The starting design is an antibody Fv that sits across helices and loops of its target, a sequence from an amino acid adenylation domain-containing protein of Actinomycetes.

Target: MTPVEERIAALWREVLGPDLASGTVIGVEDDFFTLGGTSMQAMALVQRLREEFGVAVGLSALLADATPGGIGAAVTAAGGALRS

Starting design: VH: EVQLLESGGGLVQPGGSLRLSCAASGFTFSDVRESWVRQAPGKGLEWVSSIRSDGGSIYYADSVKGRFTISRDNSKNTLYLQMNSLRAEDTAVYYCARGLHPYSDDELSDIVWGQGTTVTVSS VL: QAVLTQPASLSASPGASASLTCTLRSGIGVASNLIYWYQQKPGSPPQYLLRYVSDILKQQGSGVPSRFSGSKDASANAGILLISGLQSEDEADYYCMIKHNRLKVFGGGTKLTVL

This is the structural model for those sequences.
Amino acid sequence: MTPVEERIAALWREVLGPDLASGTVIGVEDDFFTLGGTSMQAMALVQRLREEFGVAVGLSALLADATPGGIGAAVTAAGGALRS
Amino acid sequence: EVQLLESGGGLVQPGGSLRLSCAASGFTFSDVRESWVRQAPGKGLEWVSSIRSDGGSIYYADSVKGRFTISRDNSKNTLYLQMNSLRAEDTAVYYCARGLHPYSDDELSDIVWGQGTTVTVSS
Amino acid sequence: QAVLTQPASLSASPGASASLTCTLRSGIGVASNLIYWYQQKPGSPPQYLLRYVSDILKQQGSGVPSRFSGSKDASANAGILLISGLQSEDEADYYCMIKHNRLKVFGGGTKLTVL
């Protein structure tokens, strides 16, 4: 996974919260909704993506490919980068 | 105009092999997932295989695992399905299908299906 | 046990509404699944209609009339394709699809007849 994808996988874990099993490894192909993500959590995730990467990657990107790989591609295409 | 054009179907004996191709145009092929979906005569849709845009993640239906191989050549905008050890139950129309484009809203990001190519496995 | 179950056929009158169900297997919850819907007319490839998680997280296919809509029935563990104002051209086979264990799984399809 790229550094952007790794940070997005971490966002998956943070947004899904403590109900995600401890030690769960989120891979590049793990779908947010299949992991139990709700529509409200998807809205929170979109807000976190805006805060973390400075780009407006929205709900339509999640409908297209709700994986760290898919969202990573959308963030990169929108010109987003890791903030330090 | 977005197009997917399947080819390589035909009549083959049980145990034989075929290689299907899907030529893509009108979109950035390297940005999207591709799938093969088949439909036996008078039957419903069955997903066969999918491949990630970079070729990194490949999945197969249990019914074809070990016999079929999906691949893509992004330099030629082409998706492939190598079908070996063919059986009568593999007889179907084979469609290639493109997923939504994650970078753009839906002006160009509809799921698109090709016209299909027919594979008949018979003595 | 099938992952997705659809009734084999459904009939409805022109101008009425049809509710096409896609029931998920016990152990796969409908609430968190993204449900895809496709239409197929005889002799043609399938056509994408829409995808649905919730009323705030859904997407209509390009050119698909607004009389096609998605919903879910949590008590039945089912996705629903609602077609209102039925027209004769809506007579077709309809398929649902989900991602399950990183695989794509189609329902068996429903033949909608418009009488």
């Amino acid at each position: 996974m790229t550094p952007v994808e790794e940070r997005i996988a971490a966002l998956w874990r943070e947004v899904l919260g403590p109900d995600l099993a401890s030690g769960t490894v989120i891979g590049v192909e793990d779908d947010f909704f299949t992991l139990g993500g709700t529509s409200m959590q998807a809205m929170a995730l979109v807000q976190r993506l805006r805060e973390e990467f400075g780009v407006a990657v929205g709900l339509s990107a999640l409908l297209a490919d709700a994986t760290p790989g898919g969202i990573g591609a959308a963030v990169t295409a929108a010109g987003g980068a890791l903030r330090s | 105009e977005v197009q997917l054009l399947e080819s390589g179907g035909g009549l083959v004996q049980p145990g034989g092999s075929l290689r299907l191709s899907c030529a893509a145009s009108g979109f950035t092929f390297s940005d999207v997932r591709e799938s093969w979906v088949r439909q036996a005569p008078g039957k419903g849709l069955e997903w066969v295989s999918s491949i990630r845009s970079d070729g990194g993640s490949i999945y197969y239906a249990d019914s074809v695992k070990g016999r079929f191989t999906i691949s893509r050549d992004n330099s030629k905008n082409t998706l492939y399905l190598q079908m070996n050890s063919l059986r009568a139950e593999d007889t179907a129309v084979y469609y290639c299908a493109r997923g939504l484009h994650p970078y753009s809203d839906d002006e160009l990001s509809d799921i698109v299906w090709g016209q299909g190519t027919t594979v008949t496995v018979s003595s | 046990q099938a992952v997705l179950t659809q009734p084999a056929s459904l009939s409805a009158s022109p101008g009425a509404s049809a509710s096409l169900t896609c029931t998920l297997r016990s152990g796969i919850g409908v609430a968190s699944n993204l449900i895809y819907w496709y239409q197929q007319k005889p002799g043609s490839p399938p056509q994408y209609l829409l995808r649905y998680v919730s009323d705030i997280l859904k997407q209509q296919g390009s050119g698909v009339p607004s009389r096609f809509s998605g919903s879910k029935d949590a008590s039945a563990n089912a996705g629903i394709l609602l077609i209102s104002g039925l027209q004769s051209e809506d007579e077709a086979d309809y398929y649902c699809m989900i991602k399950h264990n990183r695989l794509k799984v189609f329902g068996g399809g429903t033949k909608l007849t418009v009488l």

Numbering is sequential along each chain. VH R33, VH R52, VL K99 and VL R102 form salt bridges with the target's acidic loop residues E29, D30, D31 and D65. CDR-L2 covers target F33, S39, M43, L59 and L63, while CDR-H3 rests on helical alanines. All structures and outcomes here are computed rather than measured, each effect coming from a comparison of predicted interfaces.

What happens when VL L57T and VL K58Y are made together?

Prediction: The modelled interface deteriorates sharply. VL L57 lies against target F33, S39, L59 and L63, whereas VL K58 only grazes L63, and the variant cannot be placed reliably. A small, polar threonine probably suits this greasy patch poorly, though the two edits are not separated.

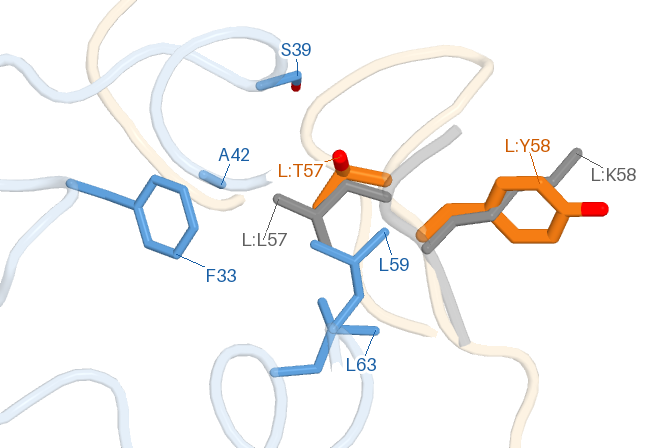
VL L57T and K58Y laid onto the earlier pose near target F33, L59 and L63, with old side chains gray, new ones orange and target residues blue. These views use one predicted model apiece and draw its polar contacts as dashes; the text counts only contacts that most of the models share.

How does VL S32I fare in CDR-L1?

Prediction: The modelled interface deteriorates. Serine fits against target G36, but isoleucine leaves the pose uncertain. A branched side chain may be awkward so near the target's backbone.

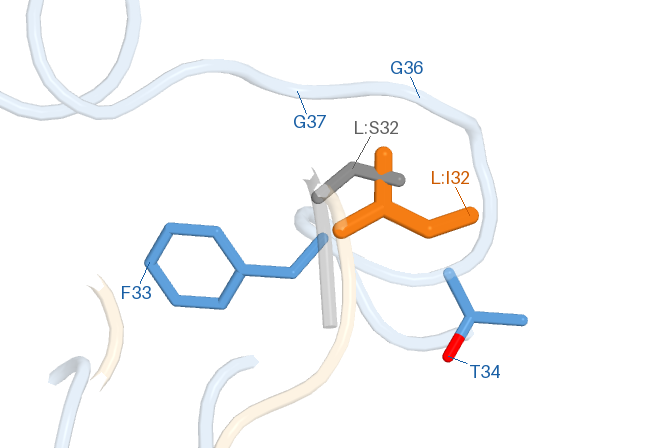
VL S32I beside target F33, T34, G36 and G37.

What does VH P102S do in CDR-H3?

Prediction: It leaves the modelled interface about the same and is not kept. Proline brushes target A61, A64, G70 and A74, and serine just as lightly meets S60, A61 and A64. New packing of VH R33 against target D65 brings no evident benefit.

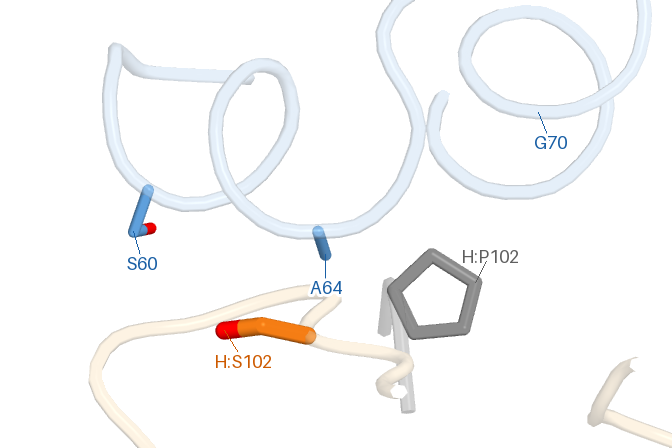
VH P102S near target S60, A64 and G70.

What follows from VH R33K in CDR-H1?

Prediction: The modelled interface is essentially unchanged, and arginine stays. Lysine keeps the salt bridges to target E29 and D65, so positive charge appears sufficient in this setting.

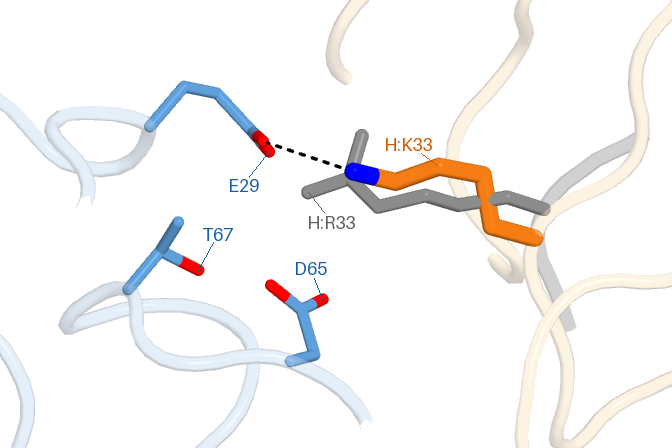
VH R33K with target E29, D65 and T67.

How do VH S57D and VL R102Y fare as a pair?

Prediction: The modelled interface deteriorates greatly. Beforehand, VH S57 hydrogen-bonds to target E29 and VL R102 pairs with target D30; afterwards no dependable pose emerges. Adding a negative charge and removing a positive one could each hurt beside this acidic loop.

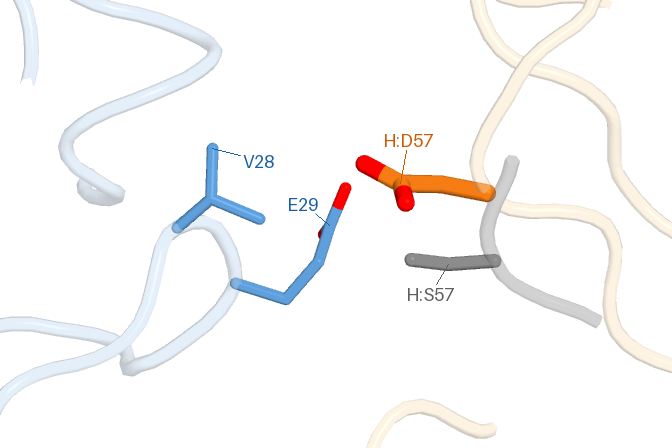
VH S57D beside target V28 and E29.

What is the effect of VL S32T?

Prediction: A large deterioration of the modelled interface follows. Serine's fit against target G36 gives way to an uncertain placement. Threonine keeps the hydroxyl but, like isoleucine, branches next to the backbone, which suggests a problem of shape.

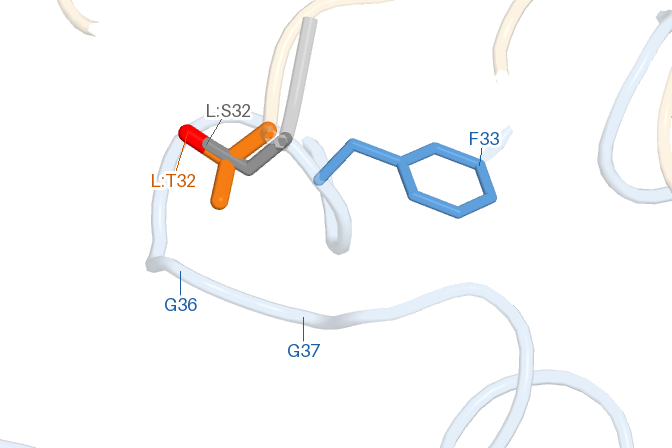
VL S32T near target F33, G36 and G37.

What about VL S54F in CDR-L2?

Prediction: The modelled interface deteriorates severely. Serine hydrogen-bonds to target S39, and the variant has no reliable pose. Phenylalanine's side chain cannot make that bond and may also crowd the site.

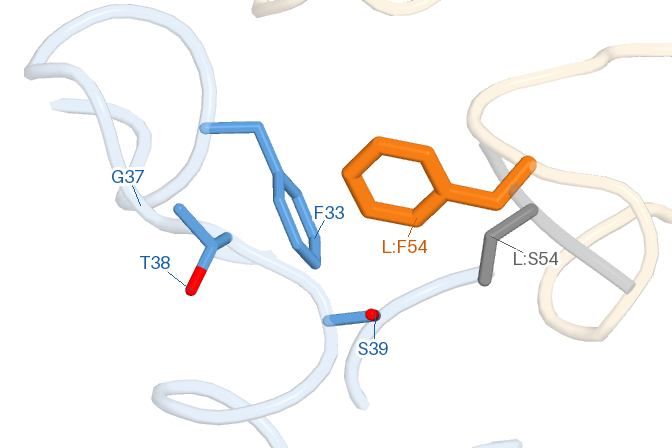
VL S54F with target F33, G37, T38 and S39.

How does the design respond to VH H101P in CDR-H3?

Prediction: The modelled interface improves greatly, making this the best design so far. Both histidine and proline only skim target A64. Elsewhere, VH P102 settles against target A73 and A74, and VL S32 gains a hydrogen bond to the target's F33 backbone, while VH S57 loses its bond to E29. Proline restricts the backbone, so it may act by shaping the loop.

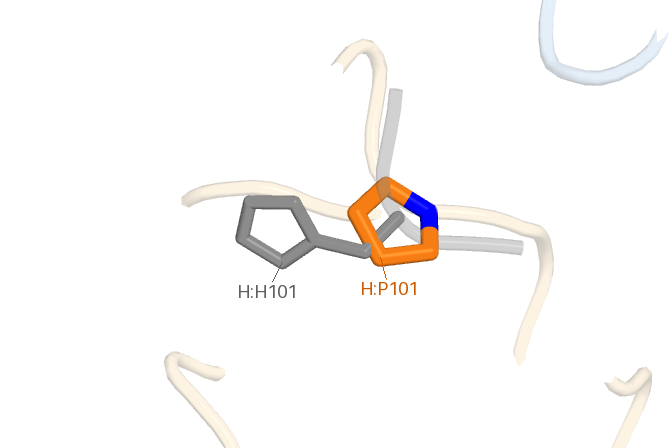
VH H101P, with no target residue close enough to be drawn.

With VH P101 carried forward, what does VH R52V do?

Prediction: The modelled interface deteriorates steeply. This CDR-H2 arginine leans on target V28 and forms a salt bridge with E29, whereas valine yields no trustworthy pose. The loss of both charge and reach is the likely cause.

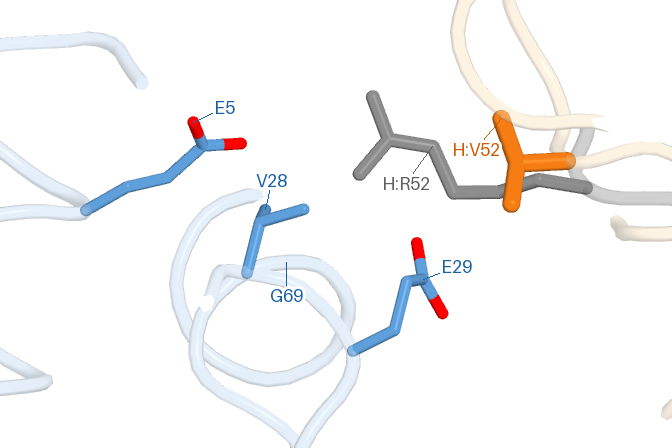
VH R52V near target E5, V28 and E29.

And VH R52K at the same position?

Prediction: With lysine, the modelled interface deteriorates. Arginine's packing and salt bridge give way to faint contact with target E5 and E29, although VH S57 regains its hydrogen bond to E29. Charge alone seems insufficient without arginine's longer, forked side chain.

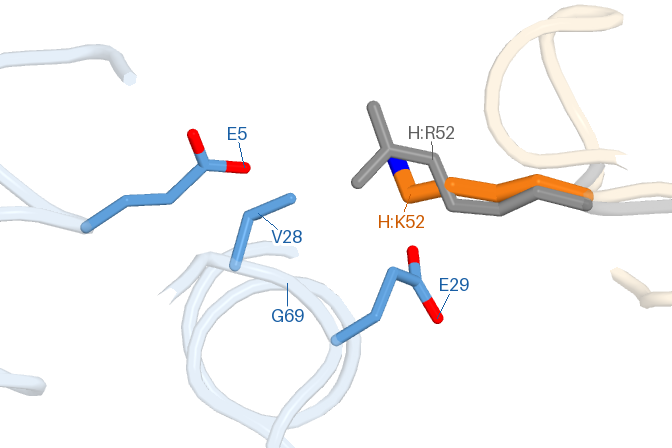
VH R52K near target E5, V28 and E29.

What does VH R33K do in the design containing VH P101?

Prediction: This time the modelled interface deteriorates. Lysine again keeps the salt bridges to target E29 and D65, but arginine here also hydrogen-bonds to target T67. Losing that bond may explain why a formerly neutral edit now has a cost.

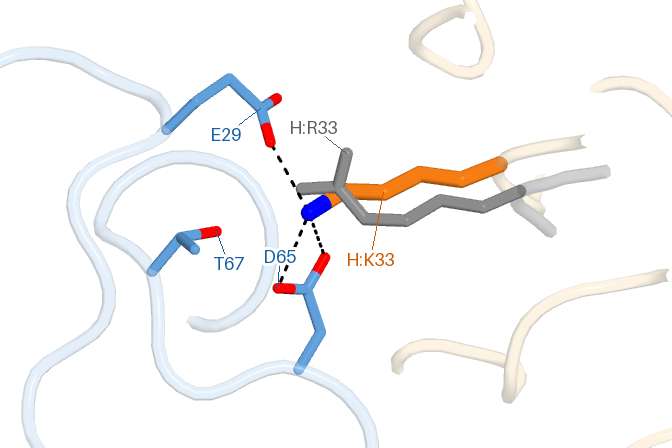
VH R33K beside target E29, D65 and T67.

How does VL K58F fare?

Prediction: The modelled interface deteriorates markedly. Either side chain scarcely reaches target L63, so local contacts do not explain the result. The losses lie elsewhere: VH Y103 against target A77, VL K99 against target D31, and the bond from VL S32 to the target's F33 backbone.

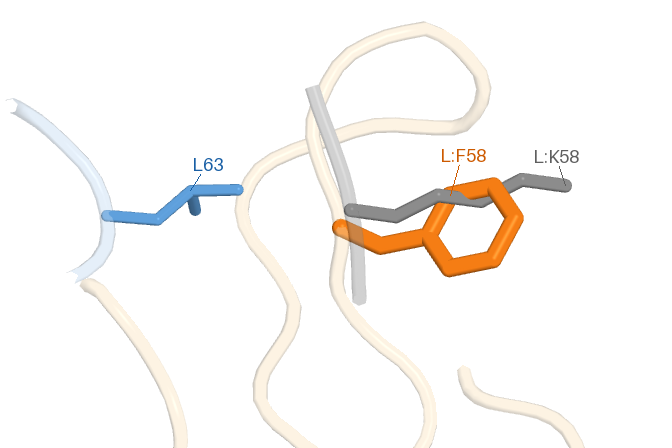
VL K58F next to target L63.

What comes of combining VH P102S and VH S104G?

Prediction: Together they make the modelled interface deteriorate sharply. VH position 102 trades packing against target A73 and A74 for contact with G70 and a hydrogen bond to its backbone. VH position 104 loses its light touch on target S60 and A61, and VH R52 no longer leans on V28. Both edits could loosen CDR-H3, and neither can be blamed alone.

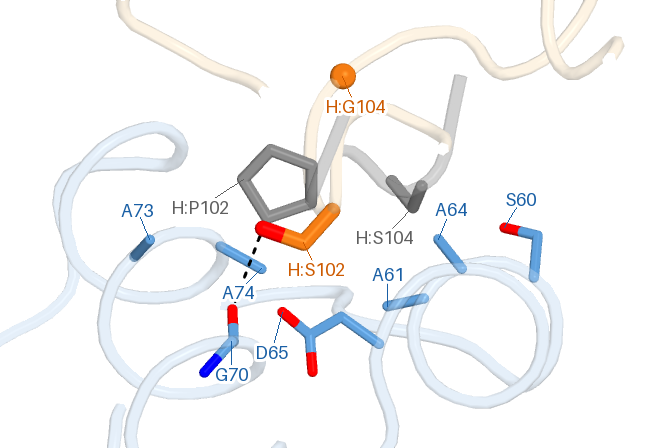
VH P102S and S104G with target S60, A61, G70, A73 and A74.

What happens with VH Y103W plus VL R102Y?

Prediction: The modelled interface improves, and both edits join the best design so far. VH Y103 rests only on target A77 at this stage, while the broader tryptophan covers A73, A74 and A77, though VH P102 loses its packing against A73. VL Y102 replaces a salt bridge to target D30 with a hydrogen bond and lies against E29 and D30. Either ring, or both, may supply the gain.

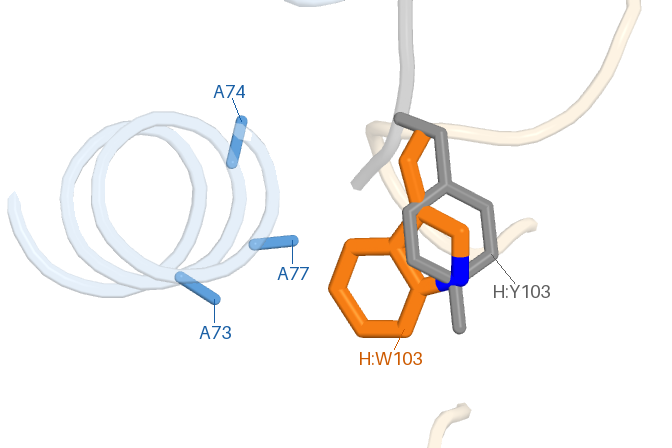
VH Y103W with target A73, A74 and A77.

On this new background, what does VL S32I do?

Prediction: The modelled interface deteriorates heavily. Isoleucine still meets target G36, but the hydrogen bond to the F33 backbone disappears, as does the packing of VL I56 against target M43. Every variant at this position is consistent with a need for small, unbranched serine.

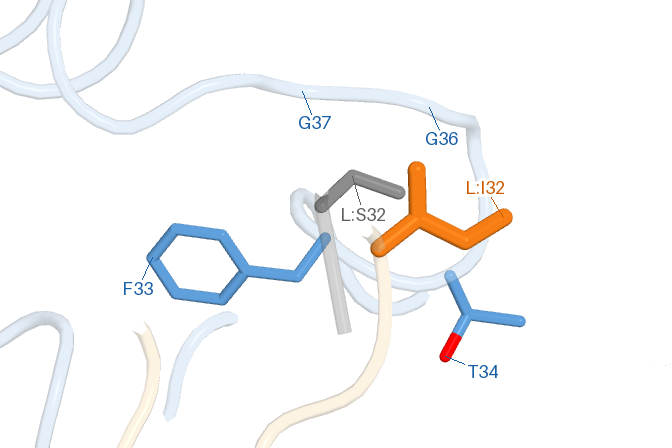
VL S32I alongside target F33, T34, G36 and G37.

What is the effect of VH P102M?

Prediction: It makes the modelled interface deteriorate. Proline sits against target G70 and A74, methionine against G70 and A73. That shift explains little, so the cost may lie in losing proline's rigidity.

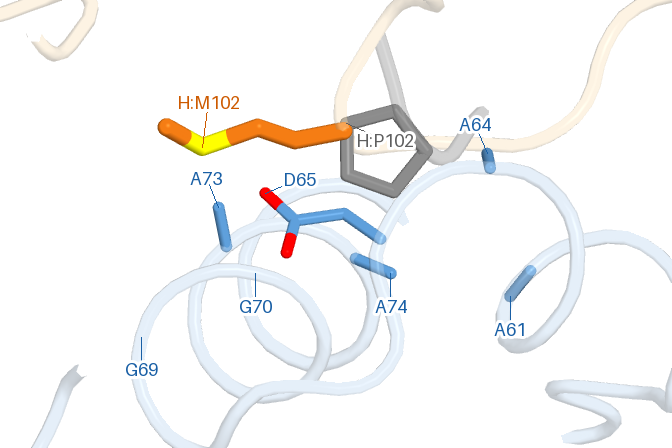
VH P102M near target G70, A73 and A74.

How do VL L34V and VL L57I fare together?

Prediction: The modelled interface deteriorates greatly. VL L34 only grazes target L63, while VL L57 nestles among target F33, S39, L59 and L63, and the variant's placement is unresolved. The patch may need leucine's shape as well as its hydrophobicity, but VL L34V could also contribute.

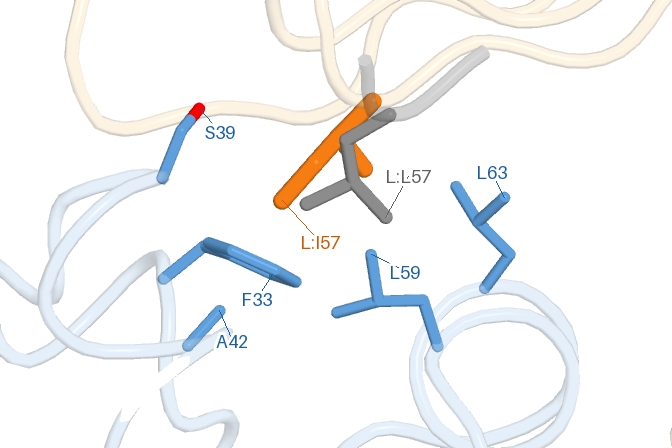
VL L57I among target F33, S39, L59 and L63.

What does VH S53W do in CDR-H2?

Prediction: The modelled interface improves, and the edit is kept. Serine has no lasting contact with the target, whereas tryptophan reaches D65, G69 and G70. VH P102 also regains target A73, while VH R52 loses V28. The glycines probably leave an open surface that suits a flat ring.

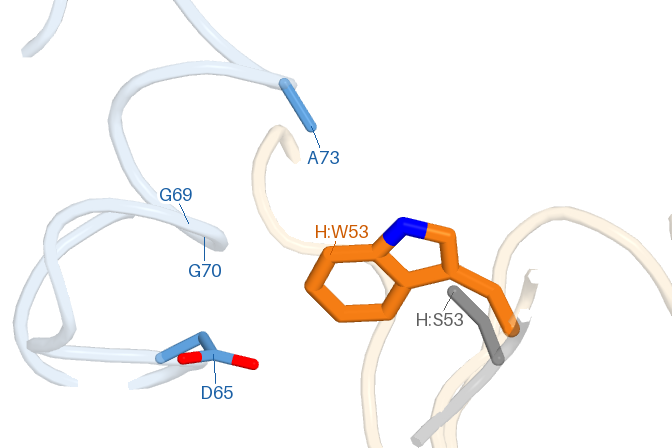
VH S53W with target D65, G69, G70 and A73.

The best design overall carries VH S53W, VH H101P, VH Y103W and VL R102Y. Its interface is confidently predicted and ranks far above that of the starting design.

Final design: VH: EVQLLESGGGLVQPGGSLRLSCAASGFTFSDVRESWVRQAPGKGLEWVSSIRWDGGSIYYADSVKGRFTISRDNSKNTLYLQMNSLRAEDTAVYYCARGLPPWSDDELSDIVWGQGTTVTVSS VL: QAVLTQPASLSASPGASASLTCTLRSGIGVASNLIYWYQQKPGSPPQYLLRYVSDILKQQGSGVPSRFSGSKDASANAGILLISGLQSEDEADYYCMIKHNYLKVFGGGTKLTVL

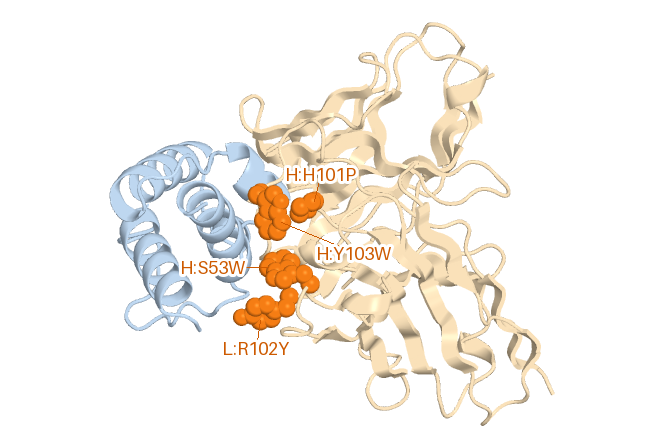
The whole final complex, with the target pale blue, the binder pale orange and side chains that differ from the start as orange spheres.

At this target's acidic loops, the predictions favor arginine at VH 33, facing E29, D65 and T67, and at VH 52, facing E29. VL K99 pairs with target D31, and tyrosine can serve at VL 102 beside D30. Along the target's glycine- and alanine-rich helix, they favor proline at VH 101 and 102 and tryptophan at VH 53. Tryptophan also fits at VH 103, though it is tested only with VL R102Y. Around target F33, they favor small hydrogen-bonding serines at VL 32 and 54 and, on the evidence of paired edits, leucine at VL 57.

The predictions argue against shortening those VH arginines, loosening CDR-H3, branching at VL 32, placing an aromatic ring at VL 54 or 58 and, less certainly, putting an acidic side chain at VH 57 beside target E29.